# Minibinder mutations against a Chloroflexota HEAT repeat protein

The target is a HEAT repeat domain-containing protein from a Chloroflexota bacterium.

Target sequence: MKRAYRLRALESLYADLRSDDFDHREHALFQLALLLRRNRNAADIDKQPDYVVGNLPRDLLRLRLSAEEKRQAIEQLTRVIHAHPASRATAIWALGEAEAAFALEPLLGRIIELDNQLRNEAAFQTCVALARWLSPPAAQGLNLAGLRVILKKWASSKDARLANAAGDLLAQLPAL

Starting binder sequence: DEEEQARLIRSIAAELISNNPDLTPEQRHRARQIAKATANGEGELEDLRDHLIEIVREVIEENGSSDELEERLDALL

The two are predicted to dock like this:
């Protein structure tokens, strides 16, 4: 695939992420999540029908992203988390499809910054991503004290799904 | 008939999107696209129905059943 073509395709995807049109933005978030998922696990097979995947050519979903391209994708997702509260949970879910090495610290930075602005669904998707990522290697150098404060707050949530997910993560922290 | 089935698919998809906190972002996106495809007359209604049934079953498996989810599933079958 020519470098110019892949750059235009990624730039088009990122332009849609910044769209004020909720449907365009959510569709772009789904496409980027699929791209990141396949870059994490090449054996992951996309079985979604065309009306779900949208207009992104399926050969683009098979792209092997460079480290710099991965960092750019993560930056774009963190911009969505900041700029678009209505898509925040979807953007965090999409981040969760990336490798911990690229996405874990940027996500935590956004979560600490946003704090009380996170709705329960966005907080829950954060817990889902953390549950996938956290391990002793991934936690090296991580601000576990800051994470513990956030998880204690969420473990007290009246939303049972969130409270349970946060509680499970809190129980895991001492082993890290 | 087909028009009634199409209205049922759209109604259940919309209800899942709006009123079910248990949907993942992926499931919510899939349900949204099923509703849009149904409204636009794109694809076969049986395939769209089967895909929506798949989503409801996923939610039940992941989060446990409820009277509301079983009612939605029964309506689609």
């Amino acid at each position: 695939m020519k470098r110019a073509y892949r750059l235009r395709a990624l730039e088009s995807l990122y332009a849609d992420l910044r769209s004020d049109d909720f449907d365009h933005r959510e569709h772009a978030l789904f496409q980027l999540a699929l791209l990141l998922r396949r870059n994490r696990n090449a054996a992951d097979i996309d079985k979604q029908p065309d009306y779900v995947v949208g207009n992104l050519p399926r050969d683009l979903l098979r792209l092997r992203l460079s480290a710099e391209e991965k960092r750019q994708a993560i930056e774009q997702l963190t911009r969505v988390i900041h700029a678009h509260p209505a898509s925040r949970a979807t953007a965090i879910w999409a981040l969760g499809e990336a490798e911990a090495a690229f996405a874990l610290e940027p996500l935590l930075g956004r979560i600490i910054e946003l704090d009380n602005q996170l709705r329960n669904e966005a907080a829950f998707q954060t817990c889902v991503a953390l549950a996938r990522w956290l391990s002793p290697p991934a936690a090296q150098g991580l601000n576990l004290a800051g994470l513990r404060v956030i998880l204690k707050k969420w473990a007290s949530s009246k939303d049972a799904r969130l409270a349970n997910a946060a509680g499970d993560l809190l129980a895991q922290l001492p082993a890290l | 008939d087909e028009e009634e089935q199409a209205r049922l698919i759209r109604s259940i998809a919309a209800e899942l999107i709006s009123n079910n906190p248990d949907l993942t972002p992926e499931q919510r996106h899939r349900a949204r696209q099923i509703a849009k495809a149904t409204a636009n007359g794109e694809g076969e209604l049986e395939d769209l129905r089967d895909h929506l049934i798949e989503i409801v079953r996923e939610v039940i498996e992941e989060n446990g059943s409820s009277d509301e989810l079983e009612e939605r599933l029964d309506a689609l079958l």

All structures and binding effects here, however believable, are computed rather than measured.

## A to G at position 37

This design is inferior by the score to the parent sequence, meaning the best binder so far. In the binder's second helix, A37 rests against target Y51. Glycine gives up that contact, and binder H51 also stops packing on the tyrosine. The missing methyl group and glycine's poor helix propensity may both matter.

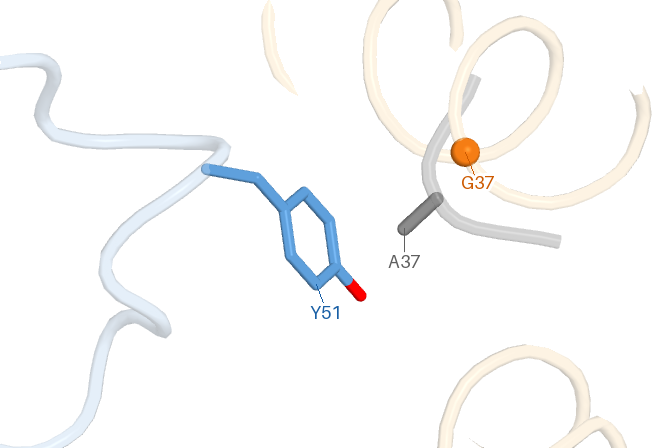
A to G at position 37 beside target Y51, with the old side chain gray, the new one orange and target residues blue. The close-ups each come from a single predicted structure, whose polar contacts are dashed; some don't hold up in repeat predictions, and the text doesn't count them.

## S to T at position 66

By the score, threonine is superior, and the design becomes the parent sequence. Neither residue at this loop position touches the target consistently, and binder D22 loses its salt bridge to target R161, so the contacts do not explain the gain.

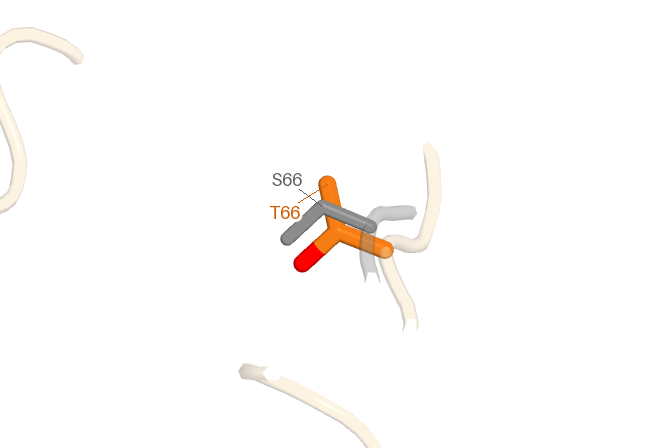
S to T at position 66, with no target residue near enough to draw.

## L to Y at position 16

The mutation yields an inferior design by the score. Position 16, in the first helix, has no lasting target contact with either residue. The larger, more polar tyrosine may fit the binder's own fold less well.

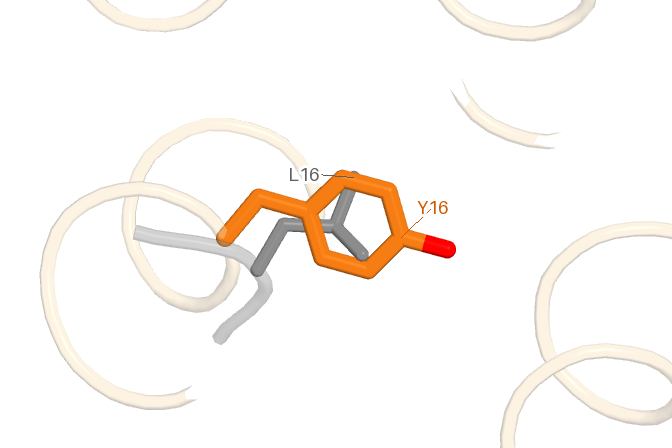
L to Y at position 16, with no target residue within drawing range.

## H to V at position 29

Valine here is far inferior by the score. H29, in the second helix, lies against target H27 and F30 and hydrogen-bonds to the backbone of target V52. V29 touches target E26 and F30 but cannot make that bond.

Binder R30 and Q33 also leave target V52, and binder P21 loses its backbone hydrogen bond to target R161. In this parent sequence, those losses seem to outweigh new contacts, including salt bridges to target D23 and R161.

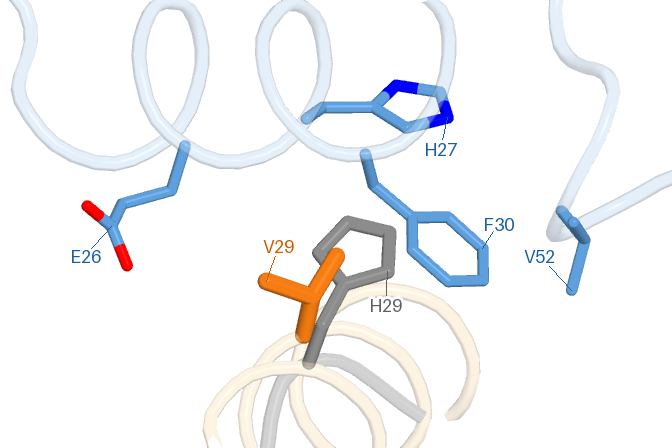
H to V at position 29 among target E26, H27, F30 and V52.

## R to T at position 32

The design is about level with the parent sequence by the score and is not kept. From the second helix, R32 packs against target F22 and pairs with target E26, while threonine holds on to neither. The returning salt bridge from binder D22 to target R161 may compensate.

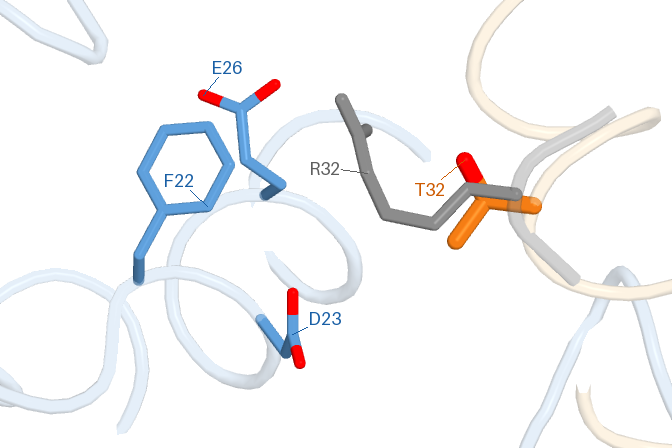
R to T at position 32 near target F22, D23 and E26.

## R to L at position 32

With leucine, the design is far inferior by the score. It drops the same arginine contacts as threonine and restores the same salt bridge, but binder P25 also leaves target T90, and binder Q33 leaves target H27. This wider disturbance may be what separates the two mutations.

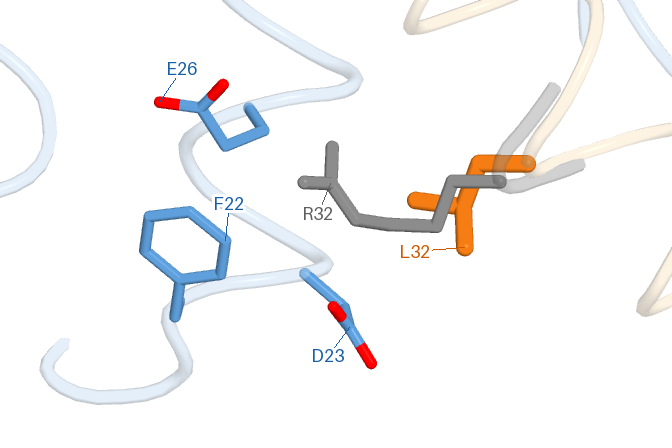
R to L at position 32 near target F22, D23 and E26.

## R to K at position 30 and G to A at position 43

Together these mutations are superior by the score, and both enter the parent sequence. On the second helix, lysine keeps the arginine's charge and its contact with target V52, but not the one with target Q48. In a loop, A43 adds a methyl group against target Y51, where glycine had no stable contact. Binder D22 also pairs with target R161 again. The extra packing may help, though neither mutation is tested alone.

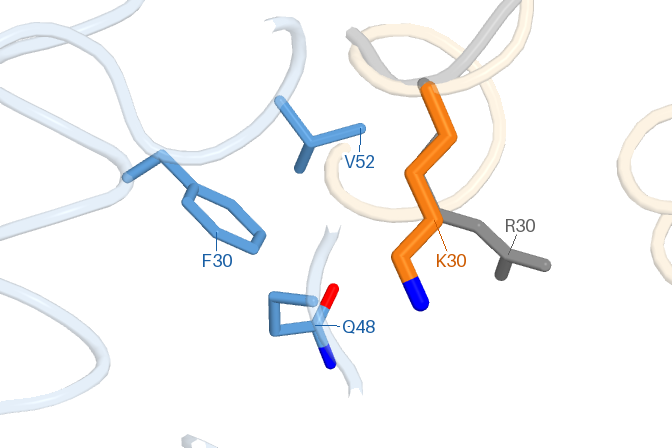
R to K at position 30 with target F30, Q48 and V52.

## A to M at position 37

Methionine proves far inferior by the score. Like alanine it touches target Y51, but binder A43 loses that tyrosine and binder Q33 loses target V52. Given the glycine result, the site seems to suit a small side chain that fills the gap without displacing its neighbors.

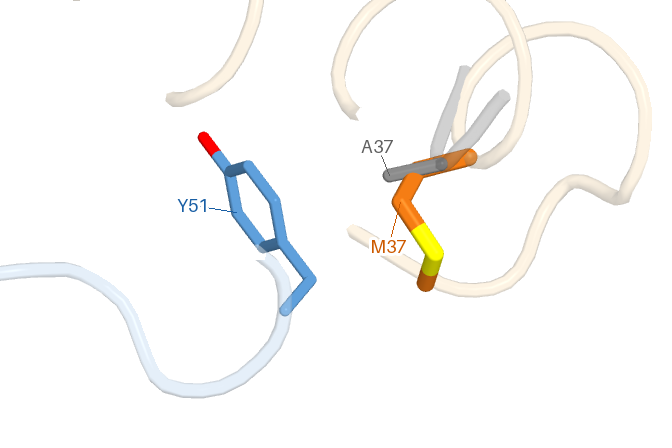
A to M at position 37 beside target Y51.

## E to Q at position 26 and K to Y at position 36

By the score, this pair is far inferior. Both positions are on the second helix. Q26 retains the glutamate's packing on target F30 and W93 but not its salt bridge to target R37. Y36 replaces the lysine's salt bridge to target D23 with a hydrogen bond, and binder H51 stops packing on target Y51. Removing two charge pairs is a likely cause, though their shares are unknown.

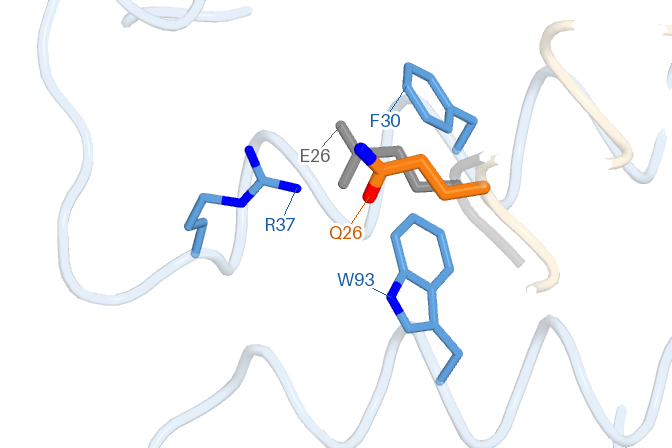
E to Q at position 26 with target F30, R37 and W93.

## K to E at position 36

This charge reversal is far inferior by the score. K36 pairs with target D23, whereas E36 puts a second negative charge beside it, which probably repels. Binder H51 again loses its packing on target Y51.

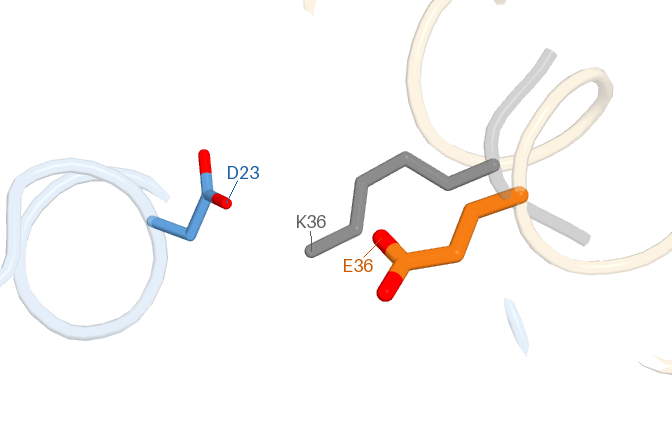
K to E at position 36 next to target D23.

## K to Y at position 30 and Q to L at position 33

The score rates this design far inferior. Y30 keeps the lysine's contact with target V52, adds target F30 and hydrogen-bonds to target Q48. One helical turn along, L33 keeps the glutamine's contacts with target H27 and V52 but loses target Y51.

The binder also loses the H29 hydrogen bond, the R32 contact with target F22 and the K36 salt bridge. One or both mutations may shift how the helix sits.

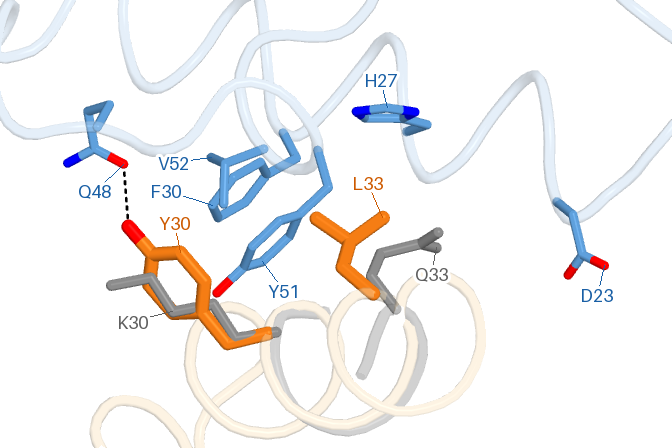
K to Y at position 30 and Q to L at position 33 with target D23, H27, F30, Q48, Y51 and V52.

## P to D at position 21

Aspartate is roughly equivalent by the score, and the parent sequence stays. Both residues at this loop position hydrogen-bond to target R161 through the backbone, which may explain why the exchange matters little.

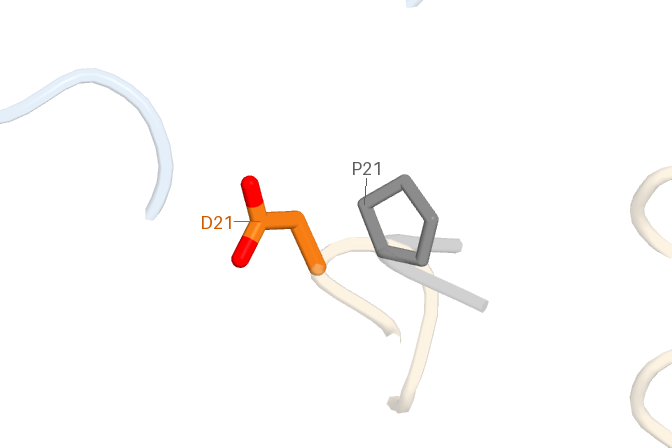
P to D at position 21, with no target residue near enough to draw.

## P to I at position 21 and E to N at position 42

These two loop mutations make the design inferior by the score. I21 lacks proline's backbone bond to target R161, and N42 loses the glutamate's faint contact with target Y51. Binder D47 gains a hydrogen bond to that tyrosine, while binder H51 stops packing on it. The losses may dominate, but neither mutation can be singled out.

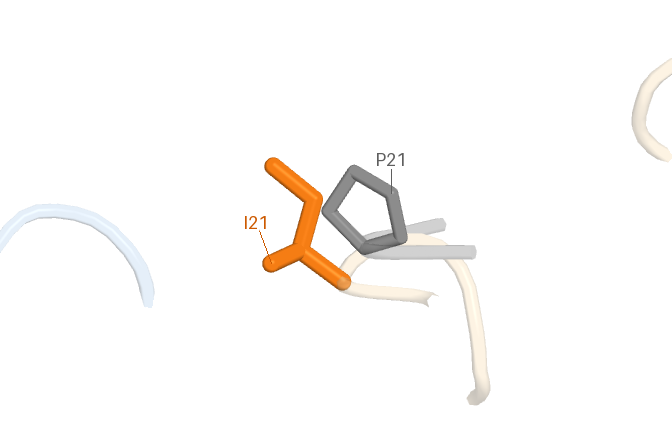
P to I at position 21, with no target residue within drawing range.

## D to R at position 22 and H to S at position 29

The combination is inferior by the score. In the loop, D22 forms a salt bridge with target R161, which the like-charged R22 only grazes. S29 keeps target F30 but loses histidine's contacts with target H27 and V52. Binder R32, K36 and H51 each lose a contact too, and either mutation could be responsible.

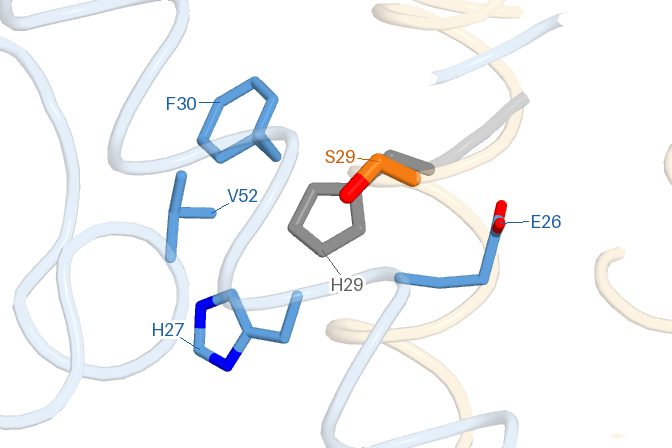
H to S at position 29 among target E26, H27, F30 and V52.

## E to K at position 26

Lysine at this position is far inferior by the score. Binder E26 pairs with target R37 and lies against target F30 and W93. K26 keeps only W93 and brings a positive charge close to R37, so repulsion probably contributes. Binder H51 also lets go of target Y51, while binder D47 gains a hydrogen bond to it.

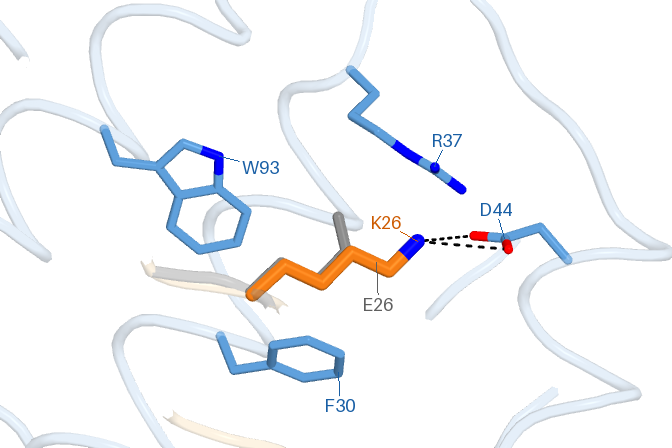
E to K at position 26 with target F30, R37, D44 and W93.

## E to T at position 26 and E to W at position 42

By the score, the resulting design is far inferior. The short, neutral T26 keeps target F30 but loses target W93 and the salt bridge to target R37. W42, like glutamate, only brushes target Y51, and binder H51 no longer packs there. The mutations are not separated, but the result fits the other replacements of binder E26.

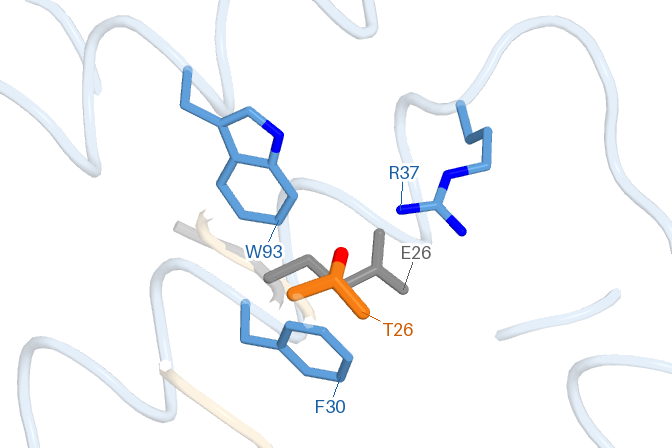
E to T at position 26 with target F30, R37 and W93.

## H to V at position 29, with K30 and A43 present

Valine is superior by the score in this background and is kept. It again lacks histidine's hydrogen bond to target V52, but packs against target E26, H27 and F30 together. Binder R32 gains a salt bridge to target D23 as binder K36 loses its own, and binder Q33 leaves target V52.

The earlier valine design lost target H27 and the contact between binder position 30 and target V52, and both survive here. K30, A43 or both apparently let valine settle differently.

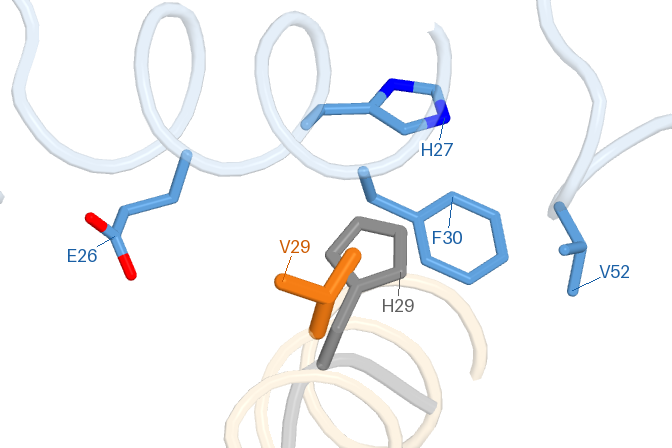
H to V at position 29 among target E26, H27, F30 and V52.

## The resulting binder

The best design carries V29, K30, A43 and T66. It is far superior to the starting binder by the score, and its interface is predicted with confidence.

Final binder sequence: DEEEQARLIRSIAAELISNNPDLTPEQRVKARQIAKATANGEAELEDLRDHLIEIVREVIEENGSTDELEERLDALL

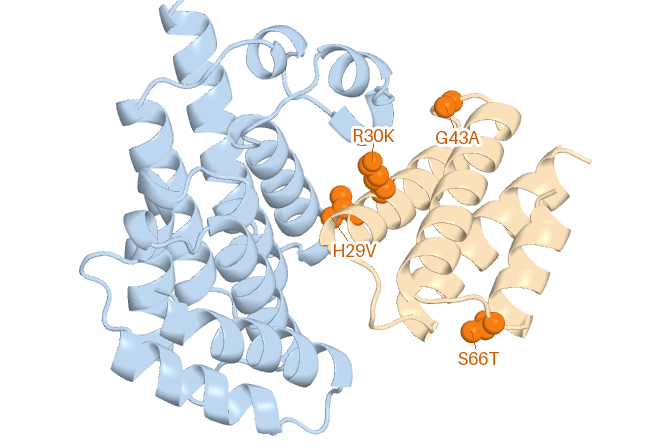
The final complex, with the target pale blue, the binder pale orange and side chains that differ from the start as orange spheres.

## What this target wants from a binder

The predictions favor a helix that packs on the target's aromatic residues and matches the nearby charges. Binder position 26 is best as glutamate, long enough to cover target F30 and W93 and charged to pair with target R37. Binder P25 rests on target T90, W93 and Q125, while binder D22, R28 and R32 pair with target R161, E121 and D23/E26, respectively. Threonine is tolerated at position 32, but leucine fares poorly.

Target Y51 gathers binder Q33, I34, A37, A43, L48 and H51. At position 37, the predictions prefer alanine to both glycine and methionine. They favor valine at position 29 against target H27 and F30 when K30 and A43 accompany it, so a mutation's value can depend on its background.

The predictions argue against a positive charge facing target R37, a negative one at binder position 36 facing target D23, and mutations that displace neighboring contacts. Positions without target contacts also count, with threonine favored at 66 and tyrosine disfavored at 16.